Shaping a minibinder for a plant O-methyltransferase dimerisation domain

A lone arginine stands beside a methionine-rich, mostly helical surface on the target, a plant O-methyltransferase dimerisation domain-containing protein from lamiids. The starting binder, 70 residues long, lays two helices across this site. All structures and binding effects described here are computed, not measured.

Target sequence: MGPSANIQLPTQAEEERNCTYAMQLMSSSVLPVVLHSTIQLDVFEILAKDKATKLSALEIVSHMPNCKNPDAATMLDRMLYVLASYSLLDCSVVKEENGVMKRVYVLGTM

Starting binder: MKEMIKALKLLLQTLKDAKDLLASTIDDDDDDDEEKYRKKLKESLIKLIESIIKIWDVIIDEFDEMADNN

The two are predicted to dock like this:
Amino acid sequence: MGPSANIQLPTQAEEERNCTYAMQLMSSSVLPVVLHSTIQLDVFEILAKDKATKLSALEIVSHMPNCKNPDAATMLDRMLYVLASYSLLDCSVVKEENGVMKRVYVLGTM
Amino acid sequence: MKEMIKALKLLLQTLKDAKDLLASTIDDDDDDDEEKYRKKLKESLIKLIESIIKIWDVIIDEFDEMADNN
């Protein structure tokens, strides 16, 4: 019995398929992490208080107590965009008076 | 392949943002049992995210090397 003598190496096509599968598995872990983090940050409660008004990440951060991170709005916006890509939030783009575009969020209909 | 690696790097930044933002909201002065429990949940989640980031860093570096060698 010599099982090690016939080790089969993966082909290039098999390697690419395995890499794609691994990338998909890594990507699938992002939603649960971002969702639980957003819950612990009370973002859904903040949005629920003003259901008629879509809020930017900056406006949402302004409702967070004790948040001293100057980059908080940028960080939160990236997280909220992930949630919107899974339809947990609705995202719209609004043009400000200075011509700058910003994303605003509201609870999704799901 | 290169577009998927770019997407993974953007998601990695989002994981780092979640960790940093959670950390910036922890209040060490609170005596309330509910806030102590909430703090423990945030700390546990931060540790989990840190572990995920370490794994992602290694795997993304391997994917970058594979893409560059072709």

Each variant makes substitutions in the incumbent, the best binder so far.

What happens with M4Q, D30A and R38K? Binder M4 rests against target T20 and M23, D30 sits in a loop without a steady partner, and R38 forms a salt bridge with target D42. The modelled interface improves, and this variant becomes the incumbent. Q4 keeps the contact with target M23, K38 gives up the salt bridge, and binder S24 gains a backbone hydrogen bond with target K68. That bond may help, but no single substitution can take the credit.

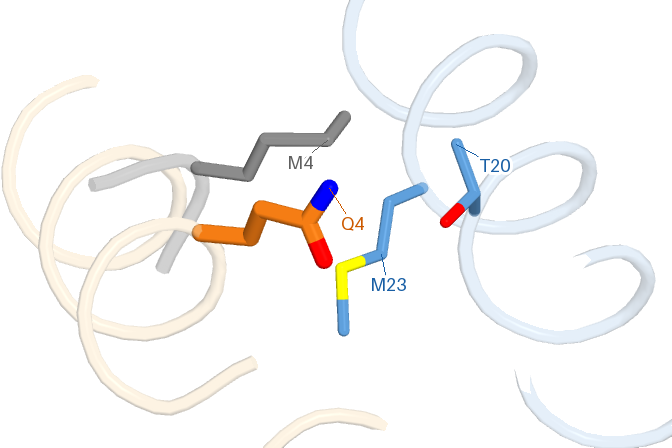
M4Q is shown with the old side chain in gray, the new one in orange, and target T20 and M23 in blue. Throughout, dashed lines are the polar contacts of just the one model drawn; the text follows the consensus of the predictions, so the two can differ.

How do L15F, L22E and I59H fare? On the first helix, L15 touches target V30 and V33, and L22 meets target S37 and L41; on the second, I59 meets target M26. The predicted effect is strongly negative. The binder cannot be placed reliably, so its new contacts are unknown. Extra bulk, charge and polarity at largely hydrophobic contacts are all plausible causes.

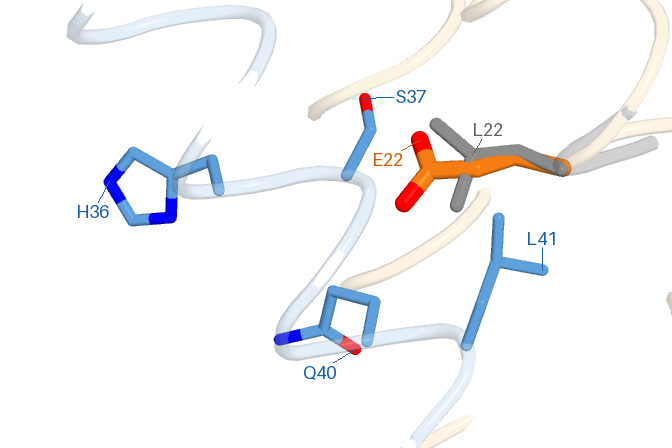
L22E is shown with target H36, S37, Q40 and L41.

What do L21A and L45H do? Binder L21 nestles among target L41, A72 and L76, while L45 lies against target H36 and S37. The modelled interface deteriorates sharply. H45 makes hydrogen bonds to target S37 and the V33 backbone, but A21 only grazes the surface. The new bonds probably cannot make up for the hollow the leucine leaves, although the histidine may carry its own cost.

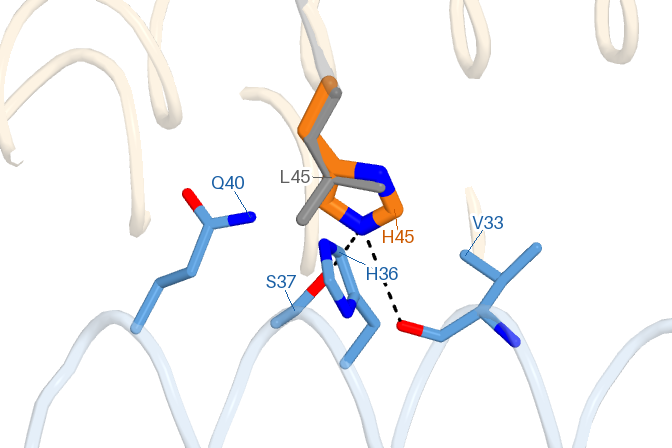
L45H appears beside target V33, H36, S37 and Q40.

What follows from W56P and F63Y? Both lie on the second helix, W56 covering target M26 and V30, and F63 covering target C19, M23 and M26. This variant is predicted to bind far more weakly. The pose shifts, leaving P56 on target M26 and Y63 against target E15. Proline lacks the backbone hydrogen that a helix needs, so distortion may compound the loss of the large ring.

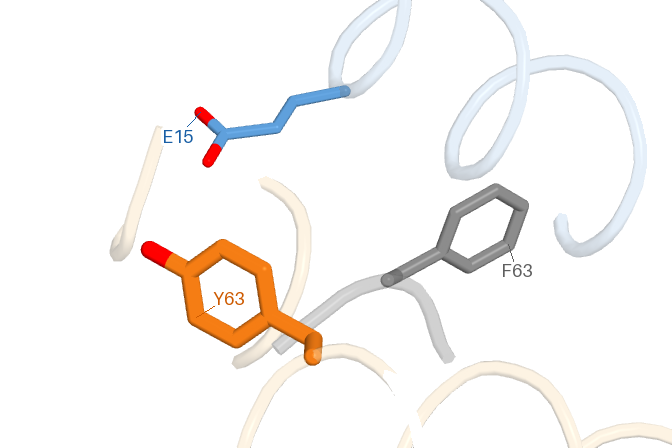
F63Y is shown near target E15, with the old binder laid onto the new pose.

What about S24A with W56F? Binder S24 bonds to the backbone of target K68 and touches N69 in the same loop; W56 covers target M26 and V30. The pair is predicted to be neutral, and the incumbent stays. Both new residues keep these contacts, suggesting that a smaller ring suffices at 56 and that the backbone bond needs no serine hydroxyl.

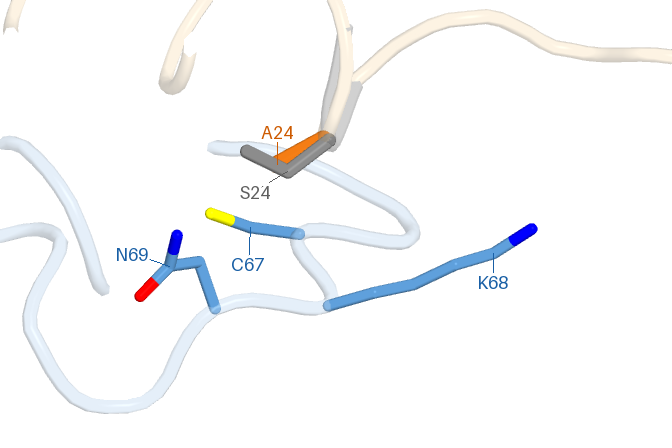
S24A is shown with target C67, K68 and N69.

How does the binder respond to Q4S and K38E? Q4 contacts target M23, while K38 only brushes target Q40 and D42. Predicted binding is essentially unchanged, and neither substitution is kept. S4 still reaches target M23 and E38 skims target Q40, so the charge at 38 seems to matter little.

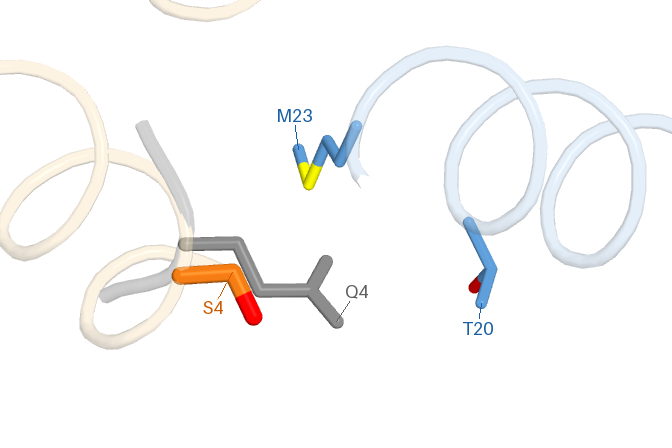
Q4S appears with target T20 and M23.

What if S24A is paired with I59G? S24 holds the target loop at K68 and N69, and I59 leans on target M26. The modelled interface holds level, leaving the incumbent in place. A24 keeps the loop contacts and G59 has no steady partner, while binder I26 and D28 gain a hydrogen bond and a salt bridge, respectively, to target K68. Either I59 is dispensable or these gains offset its loss.

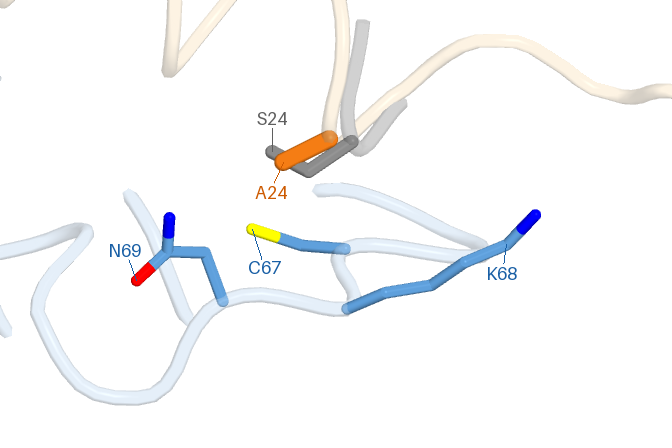
S24A is drawn beside target C67, K68 and N69.

What comes of I5Y and D20I? Binder I5 scarcely reaches target M23, and D20 lies against target M75. The predicted effect is negative. The replacements keep those same contacts, and a few appear elsewhere, so the contacts do not explain the decline.

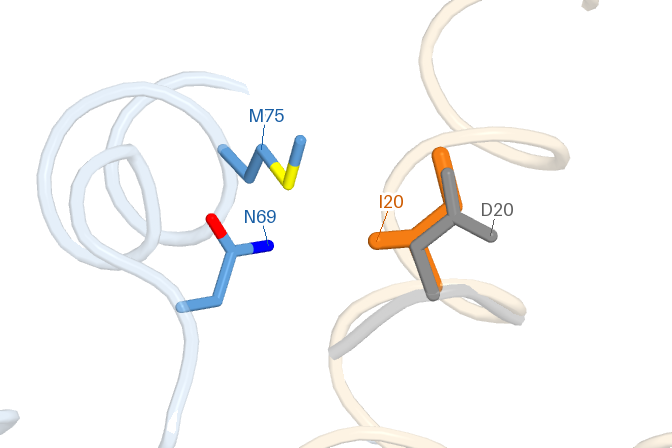
D20I is shown with target N69 and M75.

How do M1I, S24D and F63L play out? M1 touches target C19 and M23, F63 touches those and target M26, and S24 bonds to the backbone of target K68. The combination is predicted to be strongly deleterious. I1 retains only target M23 and L63 only target C19, while D24 trades the backbone bond for a hydrogen bond to target N69. The grip probably loosens at both ends of the site.

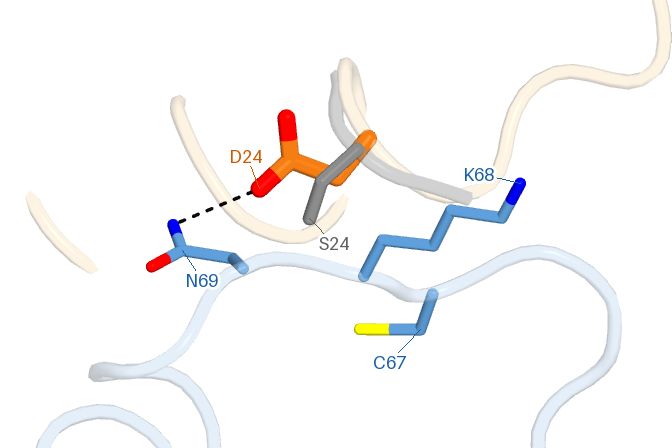
S24D appears with target C67, K68 and N69.

What is the effect of L11V and I52Q? L11 spans target S27 and V30, whereas I52 just grazes target V33. The variant is predicted to bind more weakly. V11 no longer reaches target S27, Q52 makes only glancing contacts, and binder L8 leaves target M26. Valine may be too short here, though its effect cannot be separated from that of the glutamine.

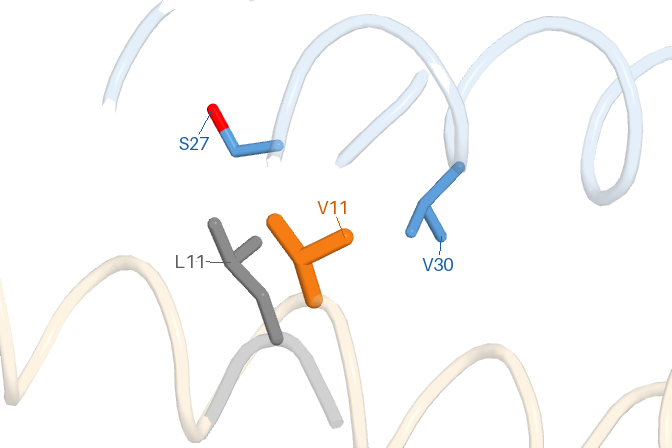
L11V is shown with target S27 and V30.

Where do D17L, L22R and M66F lead? D17 touches target M75 and forms a salt bridge with the site's arginine, R78. L22 meets target S37 and L41, and M66 meets target C19. The modelled interface deteriorates greatly. L17 cannot form the bridge, R22 hydrogen-bonds to target S37 but leaves L41, and F66 merely brushes target E15. Losing the charge pair and hydrophobic cover together is the likely cost.

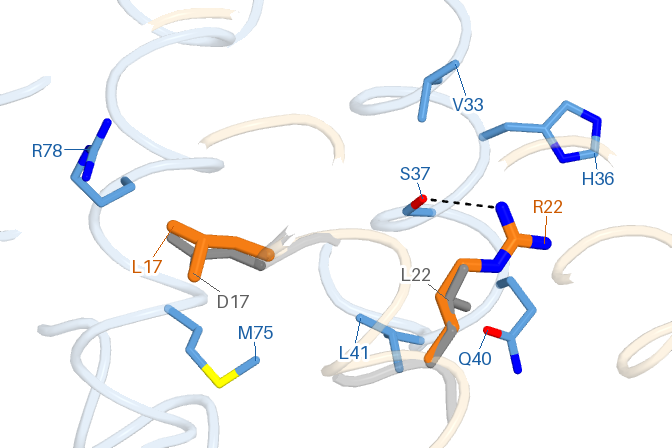
L22R and D17L are shown with target residues including S37, Q40, L41, M75 and R78.

What do L11E and T14V bring? On the first helix, L11 lies across target S27 and V30, and T14 touches target M79. The pair is predicted to be beneficial and is carried into the new incumbent. E11 keeps both contacts and adds a hydrogen bond to target S27, while V14 touches target M79 and V82. Glutamate plausibly preserves leucine's reach while offering the serine a partner, and valine may suit its nonpolar neighbours better than threonine. Their separate shares are unknown.

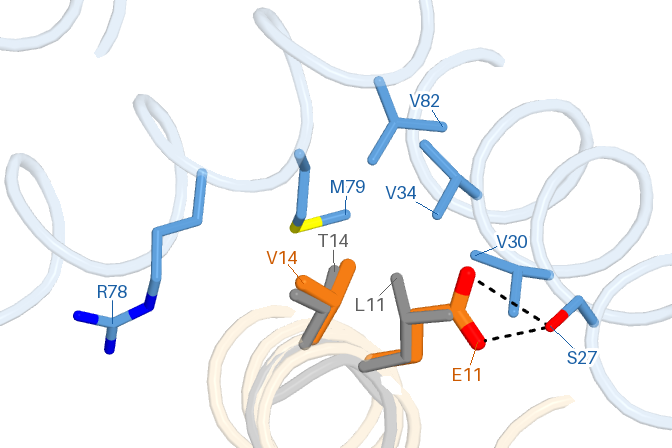
T14V and L11E are shown with target residues including S27, V30, M79 and V82.

What changes with T25Y and F63V? T25 sits against target L41 and C67, and F63 against target C19 and M23. Binding is predicted to be weaker. Y25 additionally reaches target M64, but V63 loses target M23, and binder S24 loses its backbone bond to target K68. Tyrosine may crowd the loop, while valine seems too small to replace the ring.

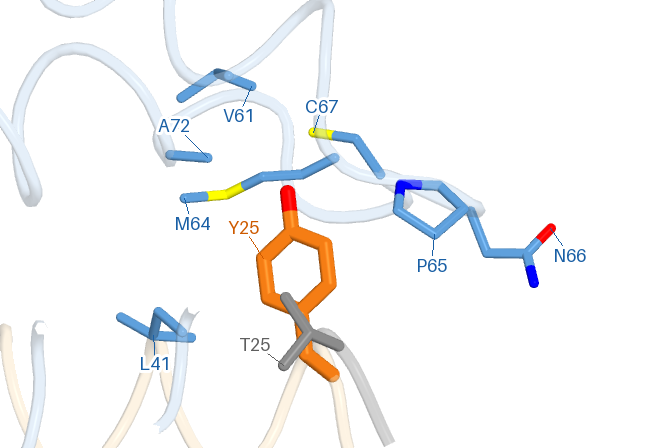
T25Y appears with target residues including L41, M64 and C67.

How about I5W and I60F? These isoleucines lightly touch target M23 and M26, respectively. The modelled interface deteriorates. W5 remains marginal, F60 finds no steady partner, and binder M66 loses target C19. The rings apparently add bulk without adding useful contact.

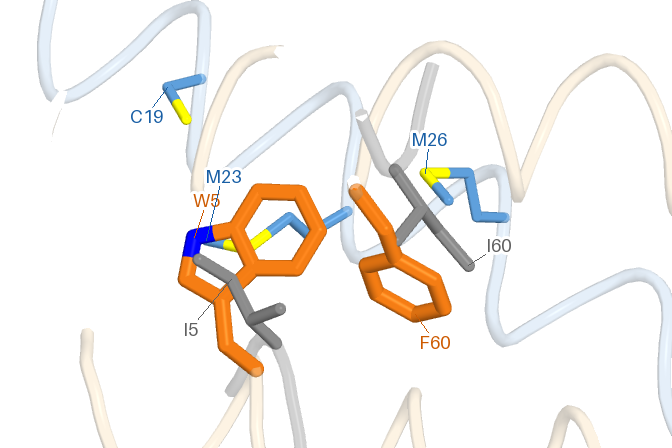
I5W and I60F are shown with target C19, M23 and M26.

What does S24A do alongside E34K? S24 now hydrogen-bonds to target N69 as well as the K68 backbone, while binder E34 has no lasting target contact. The predicted effect is neutral, so the incumbent stands. A24 keeps the backbone bond and touches target N69 without bonding to it, and K34 remains unengaged. The bond to N69 therefore looks optional.

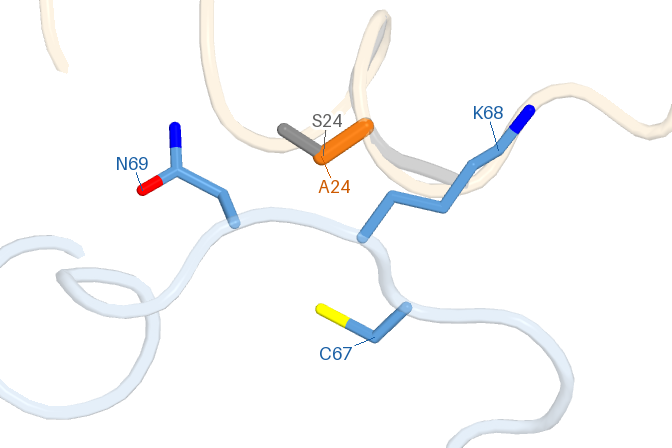
S24A is shown beside target C67, K68 and N69.

What results from A18V and N70G? A18 faces target M79, and N70, at the binder's tail, has no steady partner. The predicted effect is strongly negative. V18 still touches target M79, but binder V14 and D17 lose it, and S24 loses its bond to target N69. Since G70 stays unengaged, the likelier cause is the branched valine wedging the helix away.

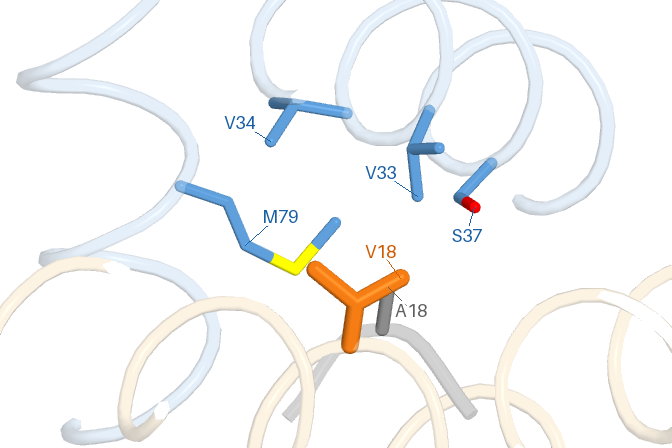
A18V appears with target V33, V34, S37 and M79.

How do Q13W and D17E compare with the incumbent? Q13 skims target R78, while D17 forms a salt bridge with it and touches target M75 and M79. The pair is predicted to be deleterious. W13 rests on the arginine and E17 keeps the bridge, but both E17 and binder V14 lose target M79. The larger side chains may disturb the close fit there.

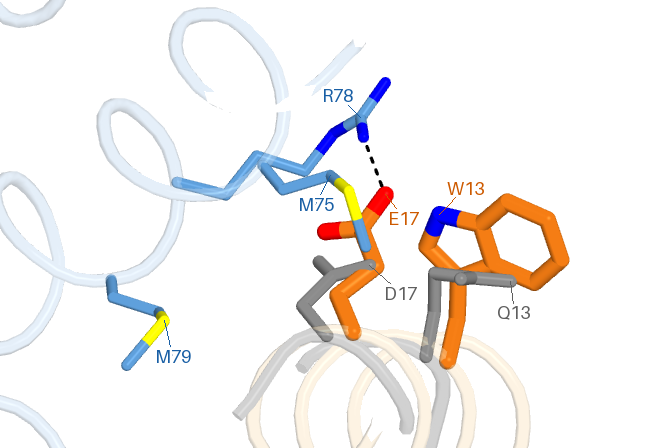
D17E and Q13W are shown with target M75, R78 and M79.

Which design is best overall? It carries M4Q, L11E, T14V, D30A and R38K, and its confidently modelled interface is predicted to be far better than that of the starting binder.

Final binder: MKEQIKALKLELQVLKDAKDLLASTIDDDADDDEEKYKKKLKESLIKLIESIIKIWDVIIDEFDEMADNN

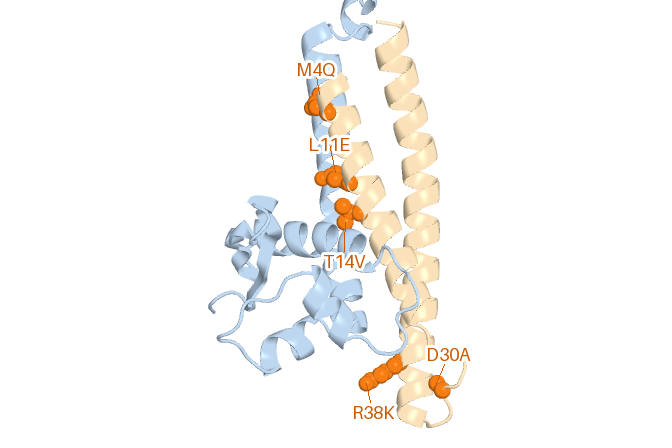
The final complex shows the target in pale blue and the binder in pale orange, with side chains that differ from the start as orange spheres.

What does this target want from a binder? The predictions favor a close-fitting, largely hydrophobic helical face with a few polar partners. On the first helix, that means valine at 14 and a small alanine at 18 against target M79, aspartate at 17 for target R78, and leucines at 21 and 22 around target L41. Glutamate at 11, favored together with V14, pairs with target S27, and serine or alanine at 24 allows the backbone bond to target K68. On the second helix, they favor leucine at 45, an aromatic ring at 56 over target M26 and V30, and phenylalanine at 63 over target C19 and M23.

Binder positions 4, 34 and 38 appear tolerant. Although the substitutions come in groups and individual blame is uncertain, the predictions argue against charge at 22, proline at 56, smaller side chains at 11, 21 or 63, large rings at 5, and extra bulk facing target M79.